Walking through a designed minibinder for a bacterial transcriptional repressor

The target is a GntR family transcriptional regulator from Actinomycetes, the transcriptional repressor for the pyruvate dehydrogenase complex; the sequence used here may be one domain of it.

Target sequence: MAQDVARPSLADALTERMLELIRADGLRPGDRLPSARELSQRFAVTTPTLREALRRLEATGAVQLRHGSGIYVGADLERVVIPNPNVGELEADRLLQLLDARLLIEPPLAGRAARLAGPADVELLRAILDQAGADLRGGEPAGRNAAARPAPHGSHTHASDAEARLHKANMSFHSEVAGVAGNSVLCEVIDSLLTVHASEQREIQRIFDDRVRDFEEHSAILAAIEAGAEADAEALMRSHLTDIKHVIEQRLA

Starting binder, a 67-residue minibinder: MTEKDKKLEKKALEYLMEIKINPWAQGEHDAAKRFKKTLNPEERKEAIKLIREKFGDKFEDFVKEIE

A model of the two together, with the target as the first chain:
């Protein structure tokens, strides 16, 4: 008999309901989830079936199974996305609209940051970039695909950890540059653009994958900020975001 | 600024950097725990004061984690 391959597995369906429960209960990374027994009762499934769904979620980083302690929401909850290799025109339009919003806001704020930055601001930005540079050099694995092996305790492979750290450093660099400009409302707007659509930001970074170029462009922006070069900092930030937009247009055209 | 204040300022910068580069909620929690283990309560108050002097209220959510 031919197997029916048209339907998602029970484990896939259960994974979706776990994510819905986490969102509906307002759980955040580090929060404790109900026990596996309570979850199997809520979802009306056997414990072995639930265990498989939990294992899949742990492999993605959406939950963390702590031996003898329970189940916790993982740091990658907002980054759990079923991979979609088909980035269509609608998805491309969304990514480009996100970058257009950043292009309206971030370059002027980088210019203001160059005018307003004090030594402490520069020291923090430099510490972020120095660590990103170290992660880039120390995380030079055989390839991105070699880093896809999950660990049972919510740990990630070295290459996967390096990519997650580089993504965080990238977002933090942009938000900290904006923060130096001194407008807390605009900081909240930038933080929202960078975090609420984290899956889109990760997709942008997957497409714009020249990590050395990205690091060099950030370093140039910081150098302009440190020098107090307002026009240069604005122009460099604009050029940086425009480069990203161009790469996305070329790859998705 | 004393040599003690410079040491506390370096610890404060290290804390802020750690939370800015850590992608995991557990990593942010661990950074706060490490900070509280390495500084006694008086040193912690002084380091927090230095953060506020240098950055105003910009990092108050993270400062509250180490009070």
């Amino acid at each position: 008999m031919a197997q029916d391959v048209a339907r998602p597995s029970l484990a896939d369906a259960l994974t979706e309901r776990m994510l819905e429960l986490i969102r509906a209960d307002g759980l955040r990374p580090g929060d404790r989830l109900p026990s596996a027994r309570e979850l199997s009762q809520r979802f009306a499934v056997t414990t072995p079936t639930l265990r498989e769904a939990l294992r899949r979620l742990e492999a993605t980083g959406a939950v963390q199974l702590r031996h003898g302690s329970g189940i916790y929401v993982g740091a990658d909850l907002e980054r759990v996305v079923i991979p979609n290799p088909n980035v269509g025109e609608l998805e491309a339009d969304r990514l480009l609209q996100l970058l257009d919003a950043r292009l309206l806001i971030e370059p002027p704020l980088a210019g203001r940051a160059a005018r307003l930055a004090g030594p402490a601001d520069v020291e923090l930005l430099r510490a972020i970039l120095d660590q990103a540079g170290a992660d880039l050099r120390g995380g030079e694995p055989a390839g991105r695909n070699a880093a896809a092996r999950p660990a049972p305790h919510g740990s990630h492979t070295h290459a996967s950890d390096a990519e997650a750290r580089l993504h965080k450093a990238n977002m933090s660099f942009h938000s900290e540059v904006a923060g130096v400009a001194g407008n807390s409302v605009l900081c909240e707007v930038i933080d929202s653009l960078l975090t609420v659509h984290a899956s889109e930001q990760r997709e942008i970074q997957r497409i714009f994958d020249d990590r050395v170029r990205d690091f060099e462009e950030h370093s140039a922006i910081l150098a302009a900020i440190e020098a107090g070069a307002e026009a240069d900092a604005e122009a460099l930030m604009r050029s940086h975001l425009t480069d990203i937009k161009h790469v996305i247009e070329q790859r998705l055209a | 600024m004393t040599e003690k204040d410079k040491k506390l300022e370096k610890k404060a910068l290290e804390y802020l950097m750690e939370i800015k580069i850590n992608p995991w909620a557990q990593g942010e929690h661990d950074a706060a725990k490490r900070f509280k283990k390495t500084l006694n309560p008086e040193e912690r108050k002084e380091a927090i004061k230095l953060i506020r002097e240098k950055f105003g209220d910009k990092f108050e959510d993270f400062v509250k984690e180490i009070e």

Every structure and every verdict on binding below comes from a structure prediction model; nothing here has been measured in an assay.

The first round puts tyrosine in place of Asn22 and leucine in place of Lys58. Asn22, in the loop after the binder's first helix, only grazes target Arg165 and Lys168. Lys58, on helix 4, forms salt bridges with target Asp121 and Glu176. Together, these substitutions are predicted to yield a much looser binder of the target, so the starting design remains the baseline. The model no longer settles on a reliable placement, so there are no new contacts to read. A likely factor is that leucine has no charge to offer the two acidic residues, though the tyrosine may also contribute.

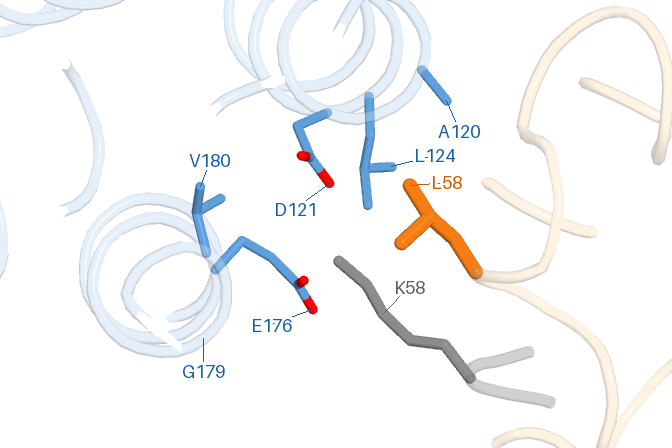
Close-up of leucine in place of Lys58, with the old side chain in gray, the new one in orange and target residues, including Asp121 and Glu176, in blue. Here and below, any dashes link polar atoms that lie close in one sampled model; the text goes by what most predictions agree on, which may be fewer bonds.

The next round puts proline in place of Ala25, in the same loop, and glutamine in place of Glu67, the binder's last residue. Neither original residue keeps a steady contact with the target. With both substitutions installed, the binder is predicted to prove inferior, and the baseline stays put. The new residues make no steady contact either, but the binder's pose shifts. The contacts don't explain the loss, and nothing here separates the two changes.

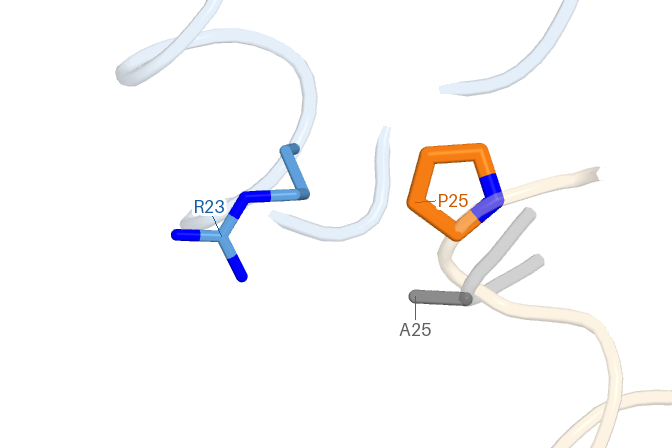
Close-up of proline in place of Ala25, the old binder laid onto the new pose, with target Arg23 drawn.

Now lysine takes the place of Met17 and phenylalanine that of Ala25. Met17 sits in the middle of the interface on helix 1, packed against target Ala127 and Gln131; Ala25 has no steady partner. Binding-wise, the double variant is badly impaired, according to the model, and the baseline is unchanged. No dependable pose emerges. One plausible reason is that lysine brings a charge to a spot where a greasy side chain had been resting partly on an alanine, but the bulky phenylalanine arrives at the same time and could share the blame.

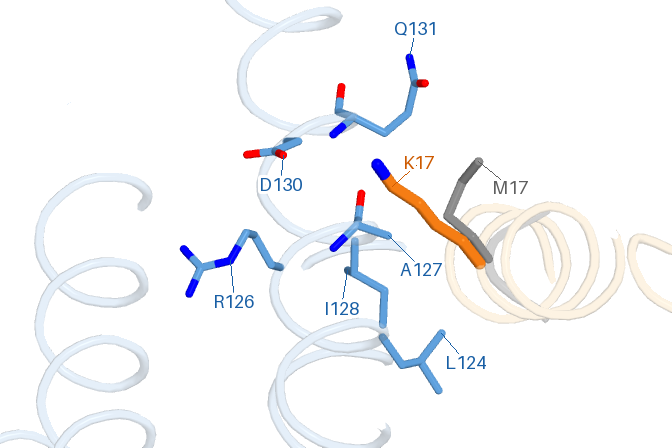
Close-up of lysine in place of Met17, the variant laid onto the earlier design's pose, with target residues including Ala127 and Gln131 drawn.

This round returns to two familiar positions: proline in place of Ala25, and arginine in place of Lys58. As before, Ala25 touches nothing steadily, while Lys58 bridges target Asp121 and Glu176. The model's verdict on the pair is beneficial, and both substitutions carry forward into a new baseline. Arg58 keeps both salt bridges and also packs against target Gly179 and Val180. Arginine probably suits this site because it keeps the positive charge on a larger side chain. Pro25 still has no steady contact, so its share in the predicted gain is unclear.

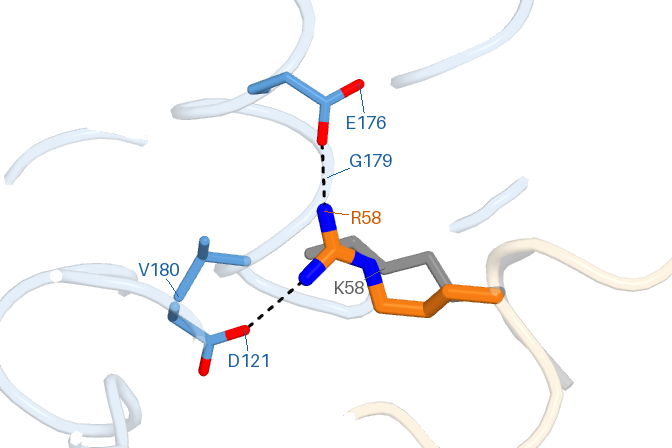
Close-up of arginine in place of Lys58, with target Asp121, Glu176, Gly179 and Val180 drawn.

Next come methionine in place of Lys20 and glutamate in place of Asp30. Lys20, on helix 1, does several jobs: it packs on target Ile128, Ser172 and Glu176, forms a salt bridge with Glu176, and makes a hydrogen bond to Ser172 through its own backbone. Asp30, on helix 2, has no steady target contact. Here's my read on the pair: probably a large loss in affinity, so the baseline holds. Met20 keeps the packing and the backbone hydrogen bond and adds Leu124, but the salt bridge is gone and the pose shifts. The missing charge pair is a possible cause, not a proven one, since Glu30 came along too.

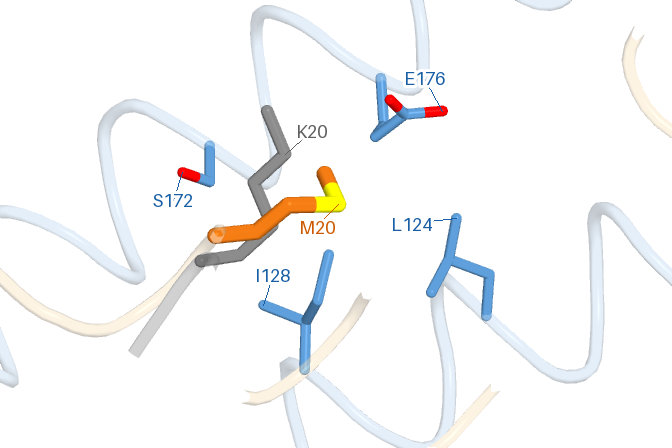
Close-up of methionine in place of Lys20, the old binder laid onto the new pose, with target Leu124, Ile128, Ser172 and Glu176 drawn.

Methionine in place of Lys20 is tried again, this time with asparagine in place of Glu14, a helix 1 residue without a steady target contact. Lys20 starts from the same packing, backbone hydrogen bond and salt bridge. Once this variant is considered, binding is expected to stay level with the baseline, which is kept. Met20 makes the same contacts as in the previous round, again without the salt bridge, while Leu13 loses its packing on Leu124 and Arg58 its packing on Val180. Losing the Lys20 charge pair therefore need not be costly in every context, and the previous round's large drop can't be pinned on methionine alone.

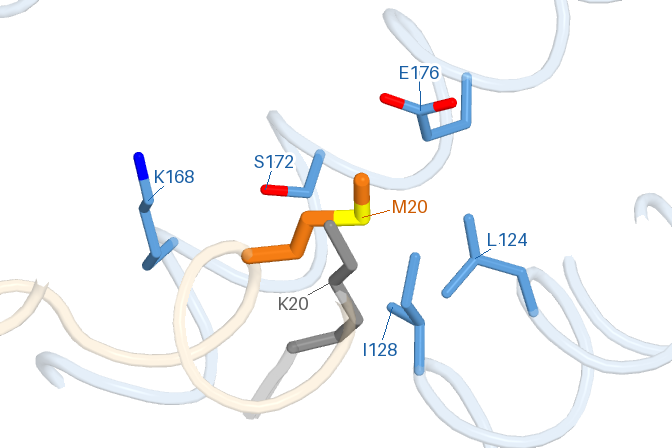
Close-up of methionine in place of Lys20, with target residues including Leu124, Ile128, Ser172 and Glu176 drawn.

The following round puts serine in place of Thr2, near the binder's start and away from any steady target contact, and alanine in place of Leu13, which packs on target Glu123 and Leu124 from helix 1. Applied to this binder, the two are predicted to yield a far looser binder, and the baseline stays. Ala13 reaches only Glu123. The pose shifts, and several neighbors trade contacts: Met17 gains Ile128, for instance, while Lys20 loses it. The likeliest reason is size, since alanine is too small to replace leucine's packing on Leu124.

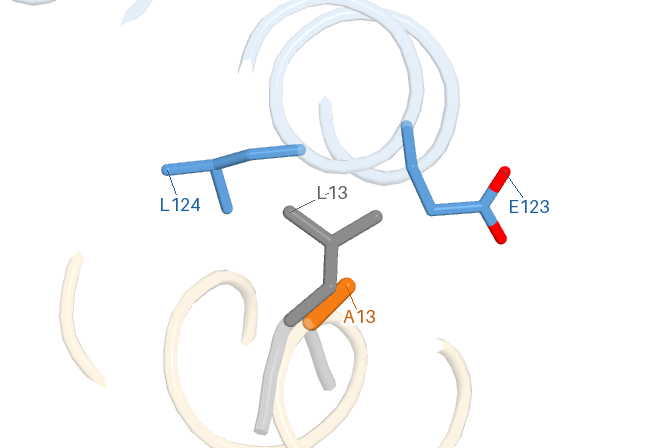
Close-up of alanine in place of Leu13, the old binder laid onto the new pose, with target Glu123 and Leu124 drawn.

Two aromatic residues now give way to lysine: one in place of Trp24, a loop residue that brushes target Asp161, and one in place of Phe59, which packs on target Leu124 and Glu176 from helix 4. With both lysines installed, the binder is predicted to prove superior, and both carry forward into the new baseline. Lys24 has no steady target contact. Lys59 gives up the packing but forms a salt bridge with Glu176. The pose shifts; Arg58 loses its own bridge to Glu176 but keeps the one to Asp121, and Leu16 now packs on Leu124. Pairing a positive charge with Glu176 is a reasonable explanation, though the two substitutions aren't separated.

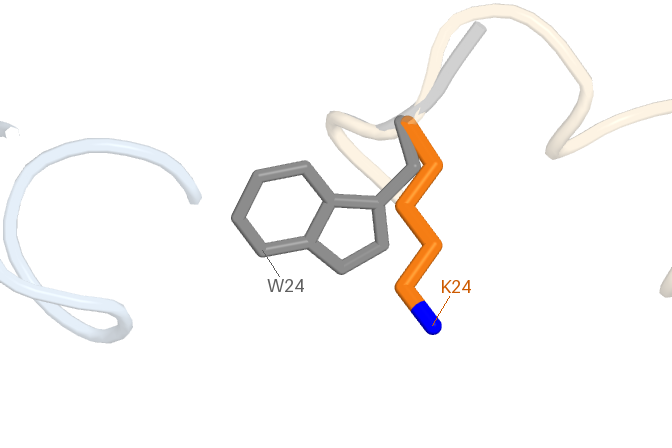
Close-up of lysine in place of Trp24, the old binder laid onto the new pose, with no target residue close enough to be drawn.

Isoleucine then replaces Gln26, a loop residue that lightly touches target Phe43 and Ala44, and asparagine replaces Phe55, which packs on target Ala120 and Leu124 from helix 3. Binding-wise, the variant is severely impaired in the model's estimate, and the baseline stands. The binder has no trustworthy placement. Asparagine is smaller and polar, so it is probably a poor stand-in for an aromatic ring against alanine and leucine.

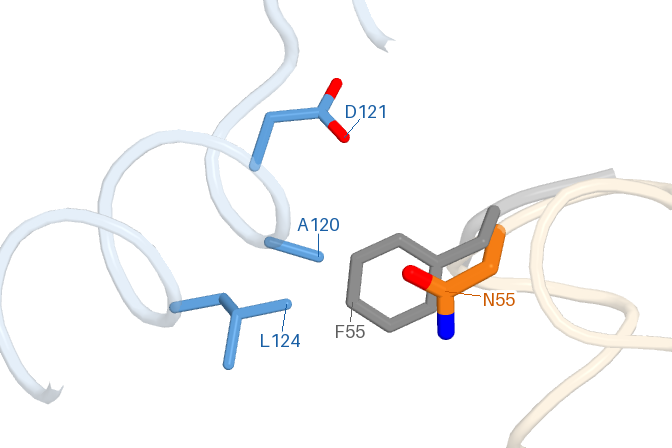
Close-up of asparagine in place of Phe55, the variant laid onto the earlier design's pose, with target Ala120, Asp121 and Leu124 drawn.

Phe55 is changed again, now to methionine, alongside valine in place of Asp61. Phe55 still packs on Ala120 and Leu124, and Asp61, on helix 4, forms a salt bridge with target Arg7. The model's verdict is strongly detrimental, and the baseline is retained. Again the predicted pose can't be relied on. Methionine is hydrophobic, so lost greasiness is not an obvious culprit at position 55. Valine cannot keep the charge pair with Arg7, which may matter as much.

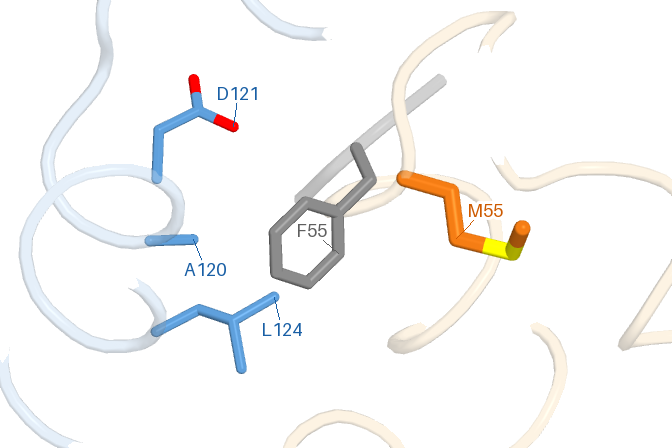
Close-up of methionine in place of Phe55, the variant laid onto the earlier design's pose, with target Ala120, Asp121 and Leu124 drawn.

This round puts glutamine in place of Lys20 and glutamate in place of Lys59. Both lysines form salt bridges with target Glu176; Lys20 also packs on Ile128 and Ser172 and keeps its backbone hydrogen bond to Ser172. My read on this pair: probably a large loss in affinity, with no change to the baseline. The placement is again unreliable. Charge offers a simple explanation: glutamine is neutral, and glutamate would set a negative charge near the negative Glu176.

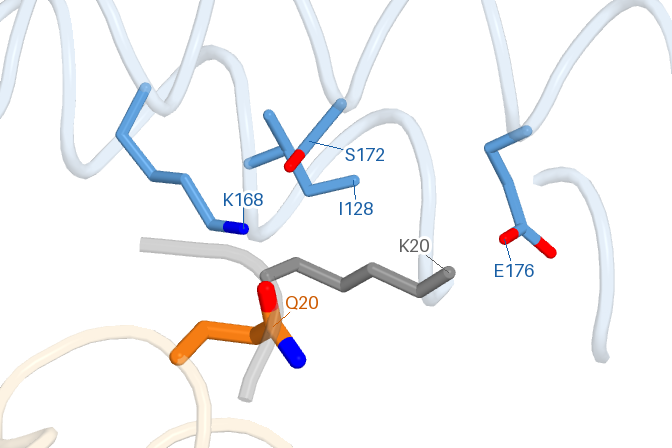
Close-up of glutamine in place of Lys20, the variant laid onto the earlier design's pose, with target Ile128, Lys168, Ser172 and Glu176 drawn.

Next, phenylalanine takes the place of Asn22, which grazes target Lys168, and serine that of Lys54, which packs on target Ala120 from helix 3. Once this variant is considered, binding is expected to fall far below the baseline, which stays. Phe22 packs on Arg165, while Ser54 hardly reaches Ala120. The pose shifts, bringing Met17 onto Ile128 and Ile21 onto Ala169, while Lys20 moves off Ile128 and packs on Glu176. Several contacts are gained, so the contact list doesn't account for so large a predicted loss.

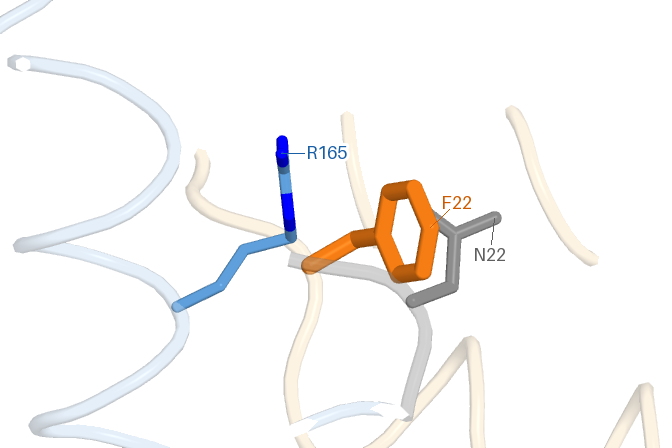
Close-up of phenylalanine in place of Asn22, with target Arg165 drawn.

Two helix 1 residues change together: phenylalanine in place of Leu13, which packs on target Glu123 and Leu124, and methionine in place of Ile21, which packs on target Gln131. Applied to this binder, they are predicted to yield a tighter binder, and both enter the new baseline. Phe13 keeps the old contacts and adds Ala127; Met21 keeps Gln131 and adds Ile128 and Ala169. The pose shifts, and Met17 now packs on Leu124 and Ile128, while Leu16 lets go of Leu124. Larger or longer hydrophobic side chains probably cover more of this surface, but the credit belongs to the pair.

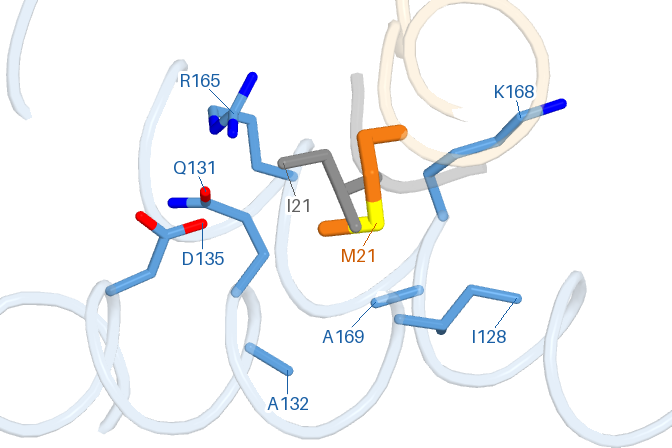
Close-up of methionine in place of Ile21, with target residues including Ile128, Gln131 and Ala169 drawn.

The next round puts isoleucine back in place of Met21 and threonine in place of Lys24. Met21 packs on Ile128, Gln131 and Ala169; Lys24 has no steady contact. With both installed, the binder is predicted to prove far inferior, and the baseline keeps Met21 and Lys24. Ile21 merely skims Lys168, Thr24 touches nothing steadily, and Pro23 loses its packing on Arg165 as the pose shifts. The lost packing at position 21 fits the result, although threonine's part is unknown.

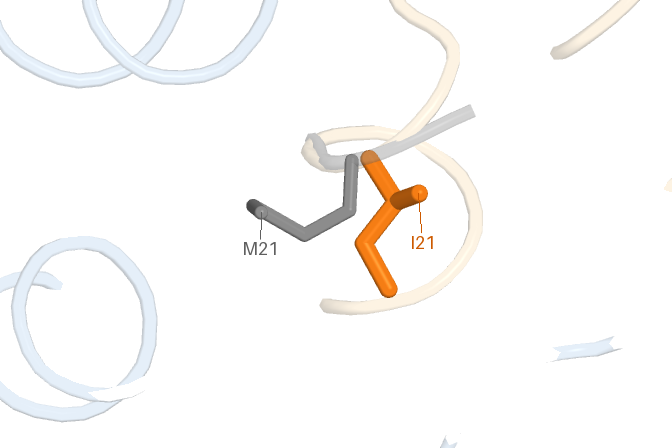
Close-up of isoleucine in place of Met21, the old binder laid onto the new pose, with no target residue close enough to be drawn.

Isoleucine in place of Met21 appears once more, now with alanine in place of Phe13, which packs on target Glu123, Leu124 and Ala127. Binding-wise, the variant is heavily impaired, by the model's reckoning, and the baseline is untouched. Ala13 keeps only Glu123. Ile21 holds Gln131 and Ala169, adds Arg165 and Lys168, and loses Ile128. In the shifted pose, Lys20 also loses Ile128 and its backbone hydrogen bond to Ser172. The small alanine probably leaves much of Phe13's surface uncovered.

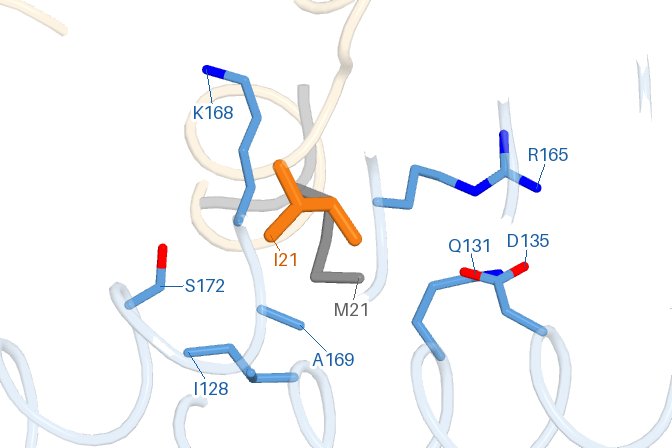
Close-up of isoleucine in place of Met21, with target residues including Ile128, Gln131, Arg165, Lys168 and Ala169 drawn.

Alanine in place of Phe13 is now joined by phenylalanine in place of Lys59. Phe13 packs on Glu123, Leu124 and Ala127, and Lys59 forms its salt bridge with Glu176. The model's verdict is heavily detrimental, so the baseline persists. No pose can be trusted. The pair removes a large hydrophobic side chain and a charge partner at once, and either loss could plausibly contribute.

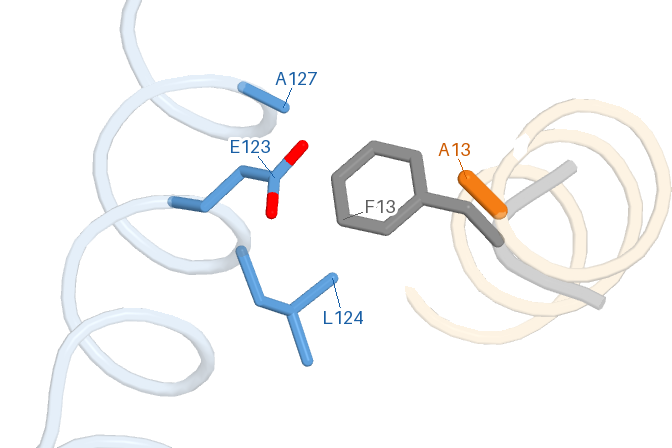
Close-up of alanine in place of Phe13, the variant laid onto the earlier design's pose, with target Glu123, Leu124 and Ala127 drawn.

The last round puts tyrosine in place of Phe13, with the same packing at stake, and lysine in place of Glu28, a helix 2 residue with no steady target contact. My read: probably a large loss in affinity, and the baseline remains. The model gives no dependable placement. Tyrosine adds a polar hydroxyl to the ring, which may fit poorly beside Leu124 and Ala127, but the charge reversal at position 28 is an equally open suspect.

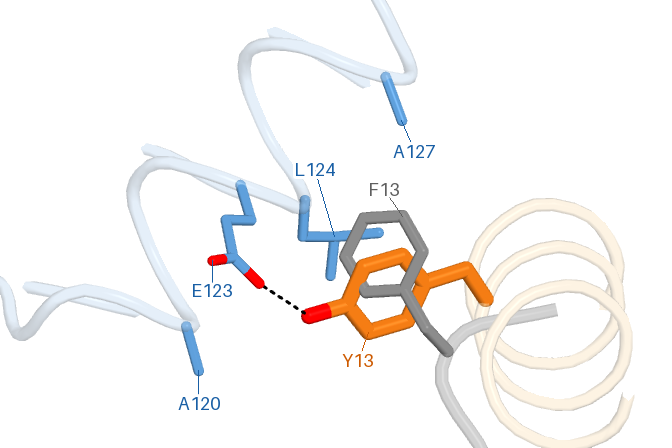
Close-up of tyrosine in place of Phe13, with target Ala120, Glu123, Leu124 and Ala127 drawn.

The best design overall is therefore the baseline set when Phe13 and Met21 came in. It also carries Lys24, Pro25, Arg58 and Lys59, and is predicted to bind far better than the starting design.

Final binder: MTEKDKKLEKKAFEYLMEIKMNPKPQGEHDAAKRFKKTLNPEERKEAIKLIREKFGDRKEDFVKEIE

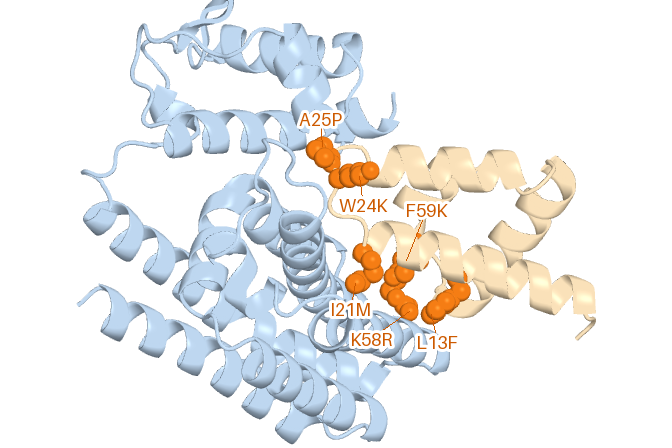
The whole final complex, with the target in pale blue, the binder in pale orange and the side chains that differ from the start shown as orange spheres.

What does this target want from a binder? The predictions favor a hydrophobic face on helix 1 set against Leu124, Ala127 and Ile128. Position 13 wants a large hydrophobic side chain: phenylalanine is in the best design, and alanine appears in three variants that all fall far behind. Tyrosine also fails there, but only alongside another change. Position 17 favors methionine over lysine, and position 21 methionine over isoleucine, both with the caution that other substitutions came along. Phe55 covers Ala120 and Leu124, and neither asparagine nor methionine replaces it successfully in the pairs tried.

Around that face, the target's acidic residues favor positive charge. Arg58 pairs with Asp121, and Lys59 with Glu176. Lys20 also pairs with Glu176, yet methionine there once comes out level, so that charge looks helpful rather than strictly required. Lys54 packs on Ala120, and serine reaches it poorly.

The predictions advise against shrinking position 13, removing the positive charge at position 58, or placing a negative one at position 59. Aromatic residues at position 22 also do badly, though never alone. Pro25 and Lys24 belong to the best design without steady target contacts, so their value remains uncertain. Finally, a longer contact list is not proof of a better binder: the Phe22 and Ser54 variant gains several contacts and is still predicted to be far worse.